# Side-chain edits in a minibinder against RadC

The site addressed here, on the DNA repair protein RadC from *Lachnoclostridium phytofermentans*, mixes exposed nonpolar side chains with charged ones across helices and neighboring strands. A binder must cover the nonpolar surface while leaving the charges paired or in water.

Target sequence: MKINVYNTMLNEETRHNELKIEKSIICEDNNKLESPSEIQKLMKEQFQIHKKAEEYVYLVSLDMKCNPLGIFELSHGTVNSSLIMPREIFIRALLSGAVGIIIVHNHPSSDITPSKQDLLVTEKIAQAGNMIGVELLDHIIIGGNEYCSLKEMGVL

Starting 64-residue minibinder: GSRSRAERARYRLNILEKKLDRFEDAMDDPEKRDKAREIAEEIKKFADDNKEYFTLVVRVVPDS

Predicted complex (target, then binder):
Amino acid sequence: MKINVYNTMLNEETRHNELKIEKSIICEDNNKLESPSEIQKLMKEQFQIHKKAEEYVYLVSLDMKCNPLGIFELSHGTVNSSLIMPREIFIRALLSGAVGIIIVHNHPSSDITPSKQDLLVTEKIAQAGNMIGVELLDHIIIGGNEYCSLKEMGVL
Amino acid sequence: GSRSRAERARYRLNILEKKLDRFEDAMDDPEKRDKAREIAEEIKKFADDNKEYFTLVVRVVPDS
């Protein structure tokens, strides 16, 4: 199974941002990324997300069989951690043809407790997704060797 | 030409972005929930109708 990893780049000719494949990940075909532990394993192995010194936010887009369509870096750094917005998420989801999405981010502190902002953004994206037809399947917070799944917590 | 298709694809992406902005504004107002649902249906249909153009926006970066 091949999963494209996308980043946003300025196209100097058009002066518009466009999605660009940064790399491709080769996974076993039976790895459908249906569980938080499978997502954590992928993000640790391929992105070392648990070792990042800053907060990184990724979007995983999925088809109706939970096959990954793409992985997108939404943001990194500490400025305006509220940059998780419906516009940025659903542009990428719709461009990739997703029917489901997973949001993944790390806490550099290794404290996997969801912040109030994490809970608020999760609710907003879930509501928007239900209307657009792109379901927020989970929001996963990674810290060290642990994770918190907001779906397992009953938030989703 | 392929540049002309790319320009038309970018134009359609701009429309989608504007529809998403309108959708988000409606979502922030509890009295506009029905409007938000209308815009969401517009977004879903527009994205489905224009899938061929959106694949042109996503580009493969050559190995360097």

Initially, binder helix 1 lies across the target's helical surface, and helix 2 runs from target M131 and I132 past L95 to the strands. Each round edits the incumbent, the best design so far. All structures and binding effects are computed, not measured.

## 1. R59E

The predicted effect of R59E on binding is neutral. The charge reversal in helix 2 removes a salt bridge to target E18, and the new glutamate finds no steady partner. Binder R10 pairs with E18 instead, which may compensate. The starting design remains the incumbent.

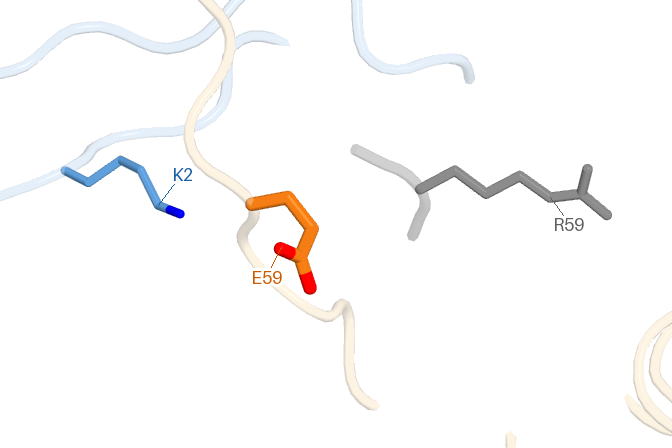
R59E near target K2, with the old binder overlaid on the new pose; close-ups show old side chains in gray, new ones in orange and target residues in blue. Each close-up shows one of several predicted models, with close polar atoms joined by dashes; a bond that most other predictions lack is treated as absent in the text.

## 2. F23A/E24R/K44D

The bottom line on F23A/E24R/K44D is far poorer predicted binding, with no reliable placement on the target. In helix 1, alanine removes the ring that covered target A128, M131 and I132, while arginine puts a positive charge where glutamate paired with target K124. The lysine replaced in helix 2 only grazed target I132. Lost packing and charge repulsion are plausible but inseparable causes, and the edits are dropped.

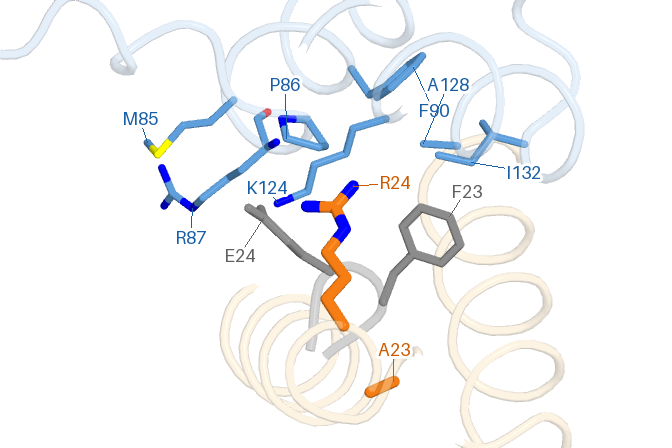
E24R and F23A overlaid on the earlier pose, near target P86, K124, A128 and I132.

## 3. M27F/R59L/V61A

For this binder, M27F/R59L/V61A is predicted to hinder binding severely. Before editing, M27 in helix 1 rests on target Q127, A128 and M131, while R59 and V61 in helix 2 meet target E18 and K20. The variant has no dependable docked structure, so its contacts cannot identify a cause. It is discarded.

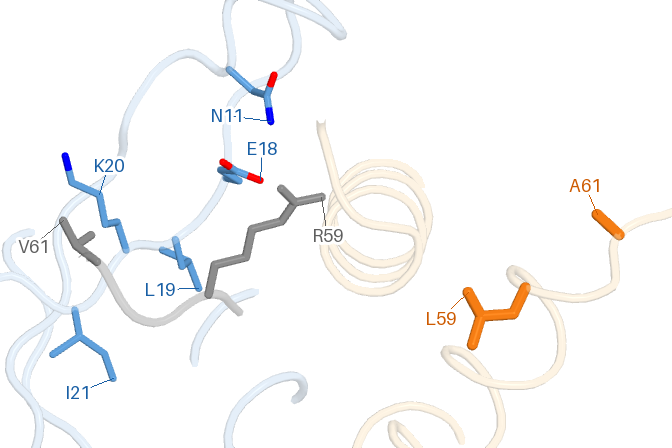
R59L and V61A overlaid on the earlier pose, beside target E18, L19, K20 and I21.

## 4. R10Y/V58Y

R10Y/V58Y renders the binder neither more nor less sticky in the prediction. Y10 in helix 1 still lies against target H16 but hydrogen-bonds to target E18 instead. Y58 keeps the valine's contacts with target Y6 and L19, hydrogen-bonds to Y6 and reaches target F72 and S96. The strand region evidently has room for a ring, but the added contacts bring no net gain and neither edit is kept.

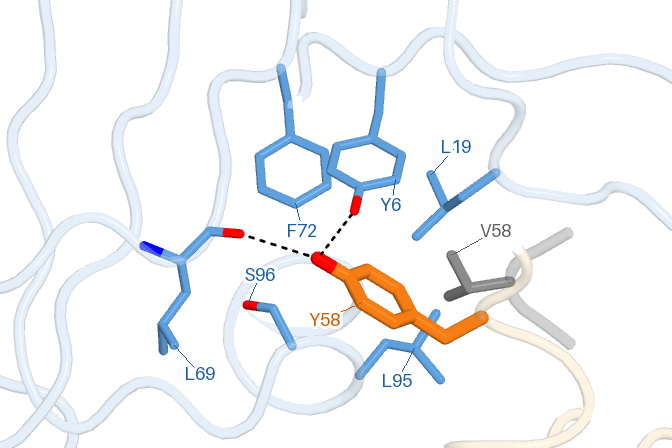
V58Y among target Y6, L19, F72, L95 and S96.

## 5. R37K/R59L

The modelled effect of R37K/R59L on binding is neutral, leaving the incumbent unchanged. In helix 2, lysine rests on target M131 as arginine did, and L59 trades the salt bridge with target E18 for nonpolar contact with target L19. Together with round 1, this suggests that R59 is dispensable and that R59L alone does not explain round 3.

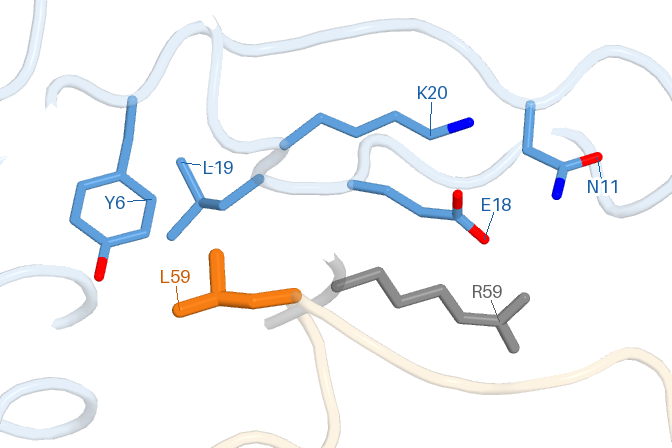
R59L near target Y6, E18, L19 and K20.

## 6. L13A/E24Q

The bottom line on L13A/E24Q is improved predicted binding, and the variant becomes the incumbent. Both edits lie in helix 1. Alanine gives up most of the leucine's contact with target I91 and L95. Glutamine loses the salt bridge to target K124, but lies along target M85, P86 and R87 and hydrogen-bonds to the R87 backbone. A neutral amide is cheaper to bury than a carboxylate and can donate a hydrogen bond, which may suit this spot, although neither edit is tested alone.

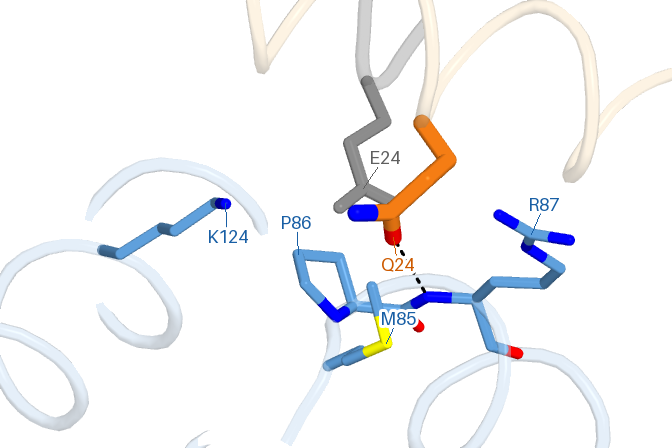
E24Q beside target M85, P86, R87 and K124.

## 7. K44L/F54Y

For this binder, K44L/F54Y is expected to hinder binding greatly, and no trustworthy complex emerges. In helix 2, K44 only brushes target I132, whereas F54 sits against target L95. A hydroxyl may be poorly accommodated beside that leucine, but the two edits cannot be separated. Both are dropped.

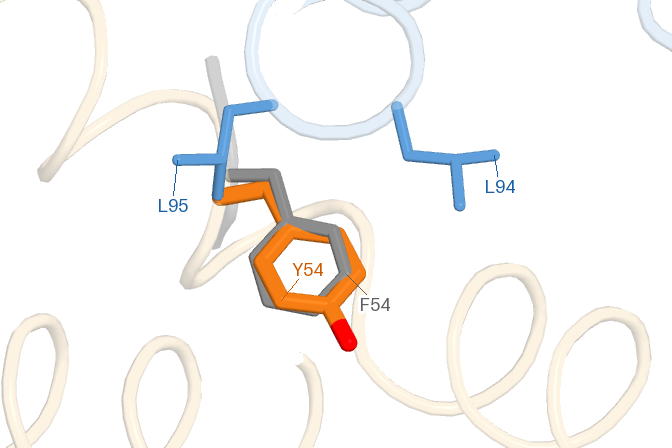
F54Y beside target L94 and L95.

## 8. F54V

F54V renders the binder less sticky in the prediction and is not kept. Valine still contacts target L95, so the list of partners does not explain the decline. The smaller side chain probably covers less of this nonpolar surface than the ring does.

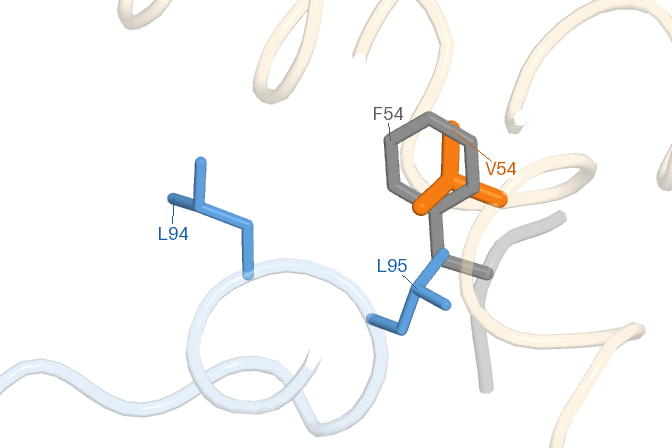
F54V beside target L94 and L95.

## 9. E41D/K44P

The computed effect of E41D/K44P on binding is detrimental, so the incumbent stands. D41 loses the glutamate's marginal contact with target M131, while P44 grazes target I132 as lysine did. These small changes explain little. Proline lacks the backbone NH needed within a helix, and aspartate favors helices less than glutamate, so a weakened helix 2 is a reasonable inference.

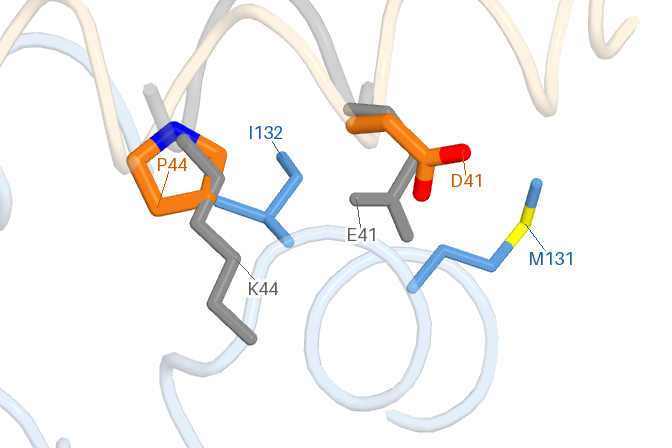
K44P and E41D near target M131 and I132.

## 10. L16I/F23H/R37K

The bottom line on L16I/F23H/R37K is much poorer predicted binding, and the set is discarded. In helix 1, I16 keeps target I91 but loses L94, and the smaller, more polar H23 keeps target A128 and I132 but loses M131. K37 still rests on target M131, as it did without apparent cost in round 5. Thinner nonpolar packing by helix 1 is the likelier cause.

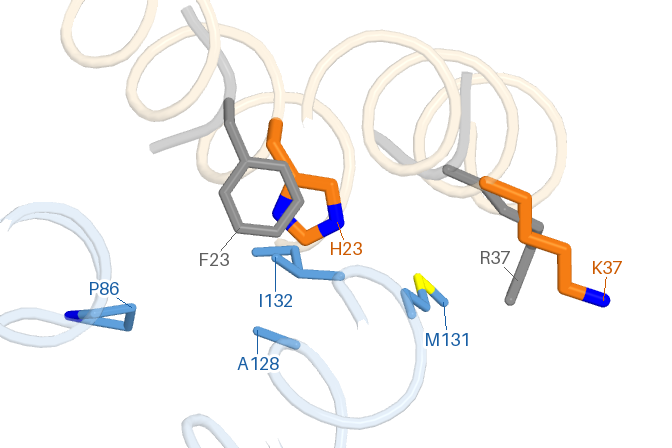
F23H and R37K near target P86, A128, M131 and I132.

## 11. N14Y/F23Y

For this binder, N14Y/F23Y is predicted to be binding-neutral and is not carried forward. Y14 in helix 1 stays against target H16 without the asparagine's hydrogen bond. Y23 retains target A128 and M131 and exchanges I132 for P86, while binder I43 picks up I132 and binder M27 shifts toward target P86 and K124. The patch appears able to rearrange around a large aromatic ring.

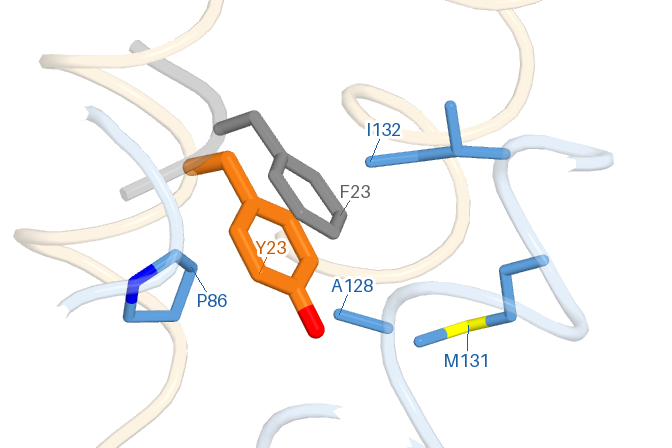
F23Y among target P86, A128, M131 and I132.

## 12. A13I

A13I leaves the binder about equally sticky in the prediction, so alanine stays. Isoleucine restores packing on target L95, which alanine only skims. Bulk at position 13 seems to matter little, which points indirectly to E24Q as the source of the gain in round 6.

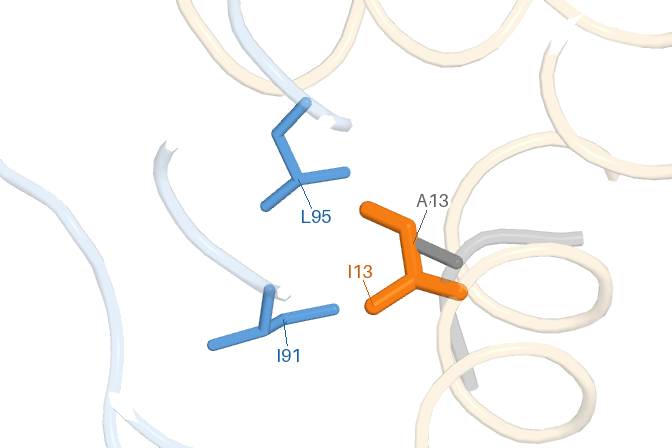
A13I beside target I91 and L95.

## 13. L20D/F54V/V60I

The predicted effect of L20D/F54V/V60I on binding is strongly detrimental, with no credible bound arrangement. L20, in the middle of helix 1, packs against target R87, F90 and I91, where a carboxylate would probably be costly to bury. F54V is already unfavorable alone, and V60 has no steady target partner. The further decline plausibly reflects L20D, and all three edits are dropped.

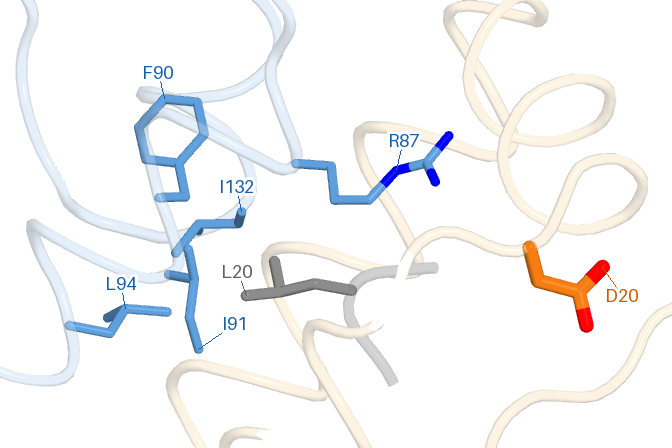
L20D overlaid on the earlier pose, among target R87, F90, I91, L94 and I132.

## 14. M27F/V58L/S64Q

The bottom line on M27F/V58L/S64Q is improved predicted binding, making this variant the incumbent. F27 extends the methionine's contacts with target A128 and M131 to P86, K124 and Q127. L58 keeps target Y6, L95 and S96 and adds L19 and F72. The terminal residue makes no steady contact before or after. Fuller nonpolar coverage at either end of the site probably contributes, though no edit is isolated. M27F is evidently not harmful in every setting, despite round 3.

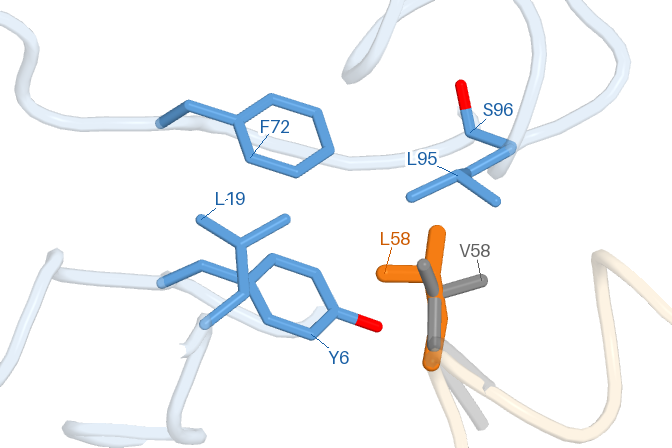
V58L among target Y6, L19, F72, L95 and S96.

## 15. F27Y/D28E/K44V

For this binder, F27Y/D28E/K44V is predicted to hinder binding and is not adopted. Y27 keeps most of the ring's contacts and hydrogen-bonds to the backbone of target K124 and A128. E28 preserves the salt bridge to target K124, and V44 the contact with target I132. However, binder Q24 loses target P86 and binder A40 loses target I132. The new hydrogen bonds may not repay the disturbed packing and the burial of a hydroxyl.

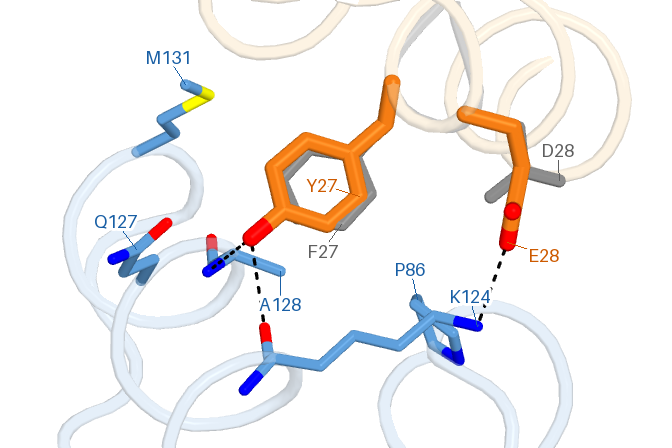
F27Y and D28E near target P86, K124, Q127, A128 and M131.

## 16. P62A

P62A renders the binder stickier in the prediction and is carried into the incumbent. The proline at the end of helix 2 has no steady target contact, and alanine only brushes target N4, Y6 and I21. Its neighbors change more: binder V57 gains target L95 and binder V61 gains target Y6 and L19, although binder L58 loses target F72 and its backbone hydrogen bond to Y6. Removing proline probably lets the last helical turn settle against the strands.

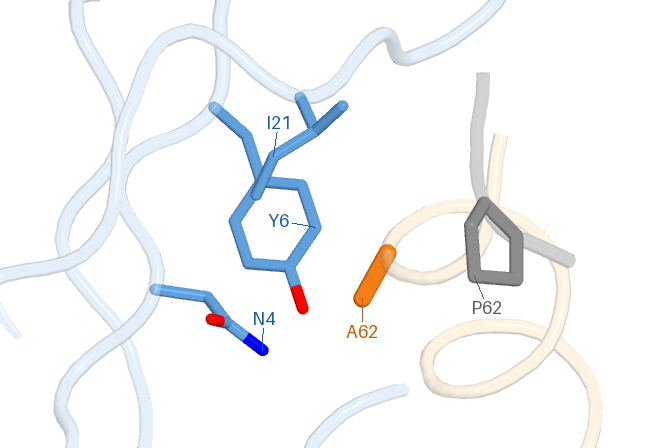
P62A near target N4, Y6 and I21, with the old binder overlaid on the new pose.

## 17. F27M/R33N/F54Y

The computed effect of F27M/R33N/F54Y on binding is strongly detrimental, so the incumbent is retained. Methionine gives up the ring's contacts with target P86 and K124. N33 in helix 2 loses the arginine's hydrogen bond to target Q127 and only grazes target M131. Y54 still meets target L95. Both variants containing F54Y fare badly, but here the losses at positions 27 and 33 could also be responsible.

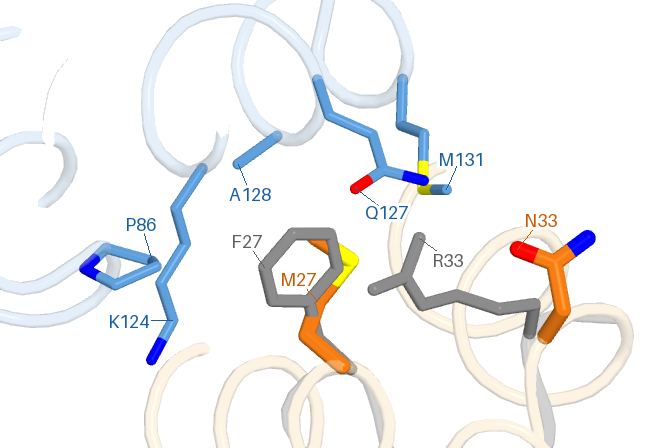
F27M and R33N near target P86, K124, Q127, A128 and M131.

## Final design and site preferences

The best design carries L13A/E24Q/M27F/V58L/P62A/S64Q. Its modelled interface is confident, and its predicted binding is far better than that of the starting design.

Final sequence: GSRSRAERARYRANILEKKLDRFQDAFDDPEKRDKAREIAEEIKKFADDNKEYFTLVLRVVADQ

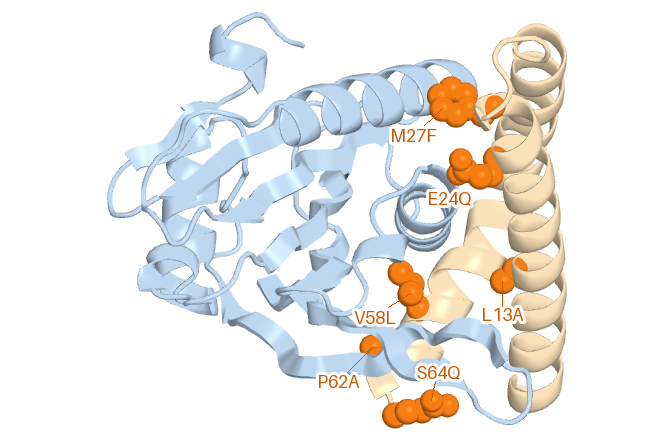
The final complex, with the target in pale blue, the binder in pale orange and side chains that differ from the start as orange spheres.

The predictions favor broad nonpolar coverage of the target's helices. Binder L16 and L20 cover the patch formed by target F90, I91 and L94, while large aromatic rings at binder positions 23 and 27 cover the area around target A128 and M131. Phenylalanine at 54 suits target L95. At the polar margin, the favored design places a neutral amide at 24 against the target R87 backbone, with binder D21, D28 and R33 pairing with target R87, K124 and Q127. Near the strands, it uses aliphatic side chains at 57, 58 and 61 and alanine in place of proline at 62. Positions 13 and 59 appear permissive.

The predictions disfavor shrinking F54 and, on the weaker evidence of combined edits, a charge at 20, a small or markedly polar residue at 23, arginine at 24, tyrosine at 27 or 54, and proline within helix 2. Extra contacts or hydrogen bonds do not by themselves ensure better predicted binding.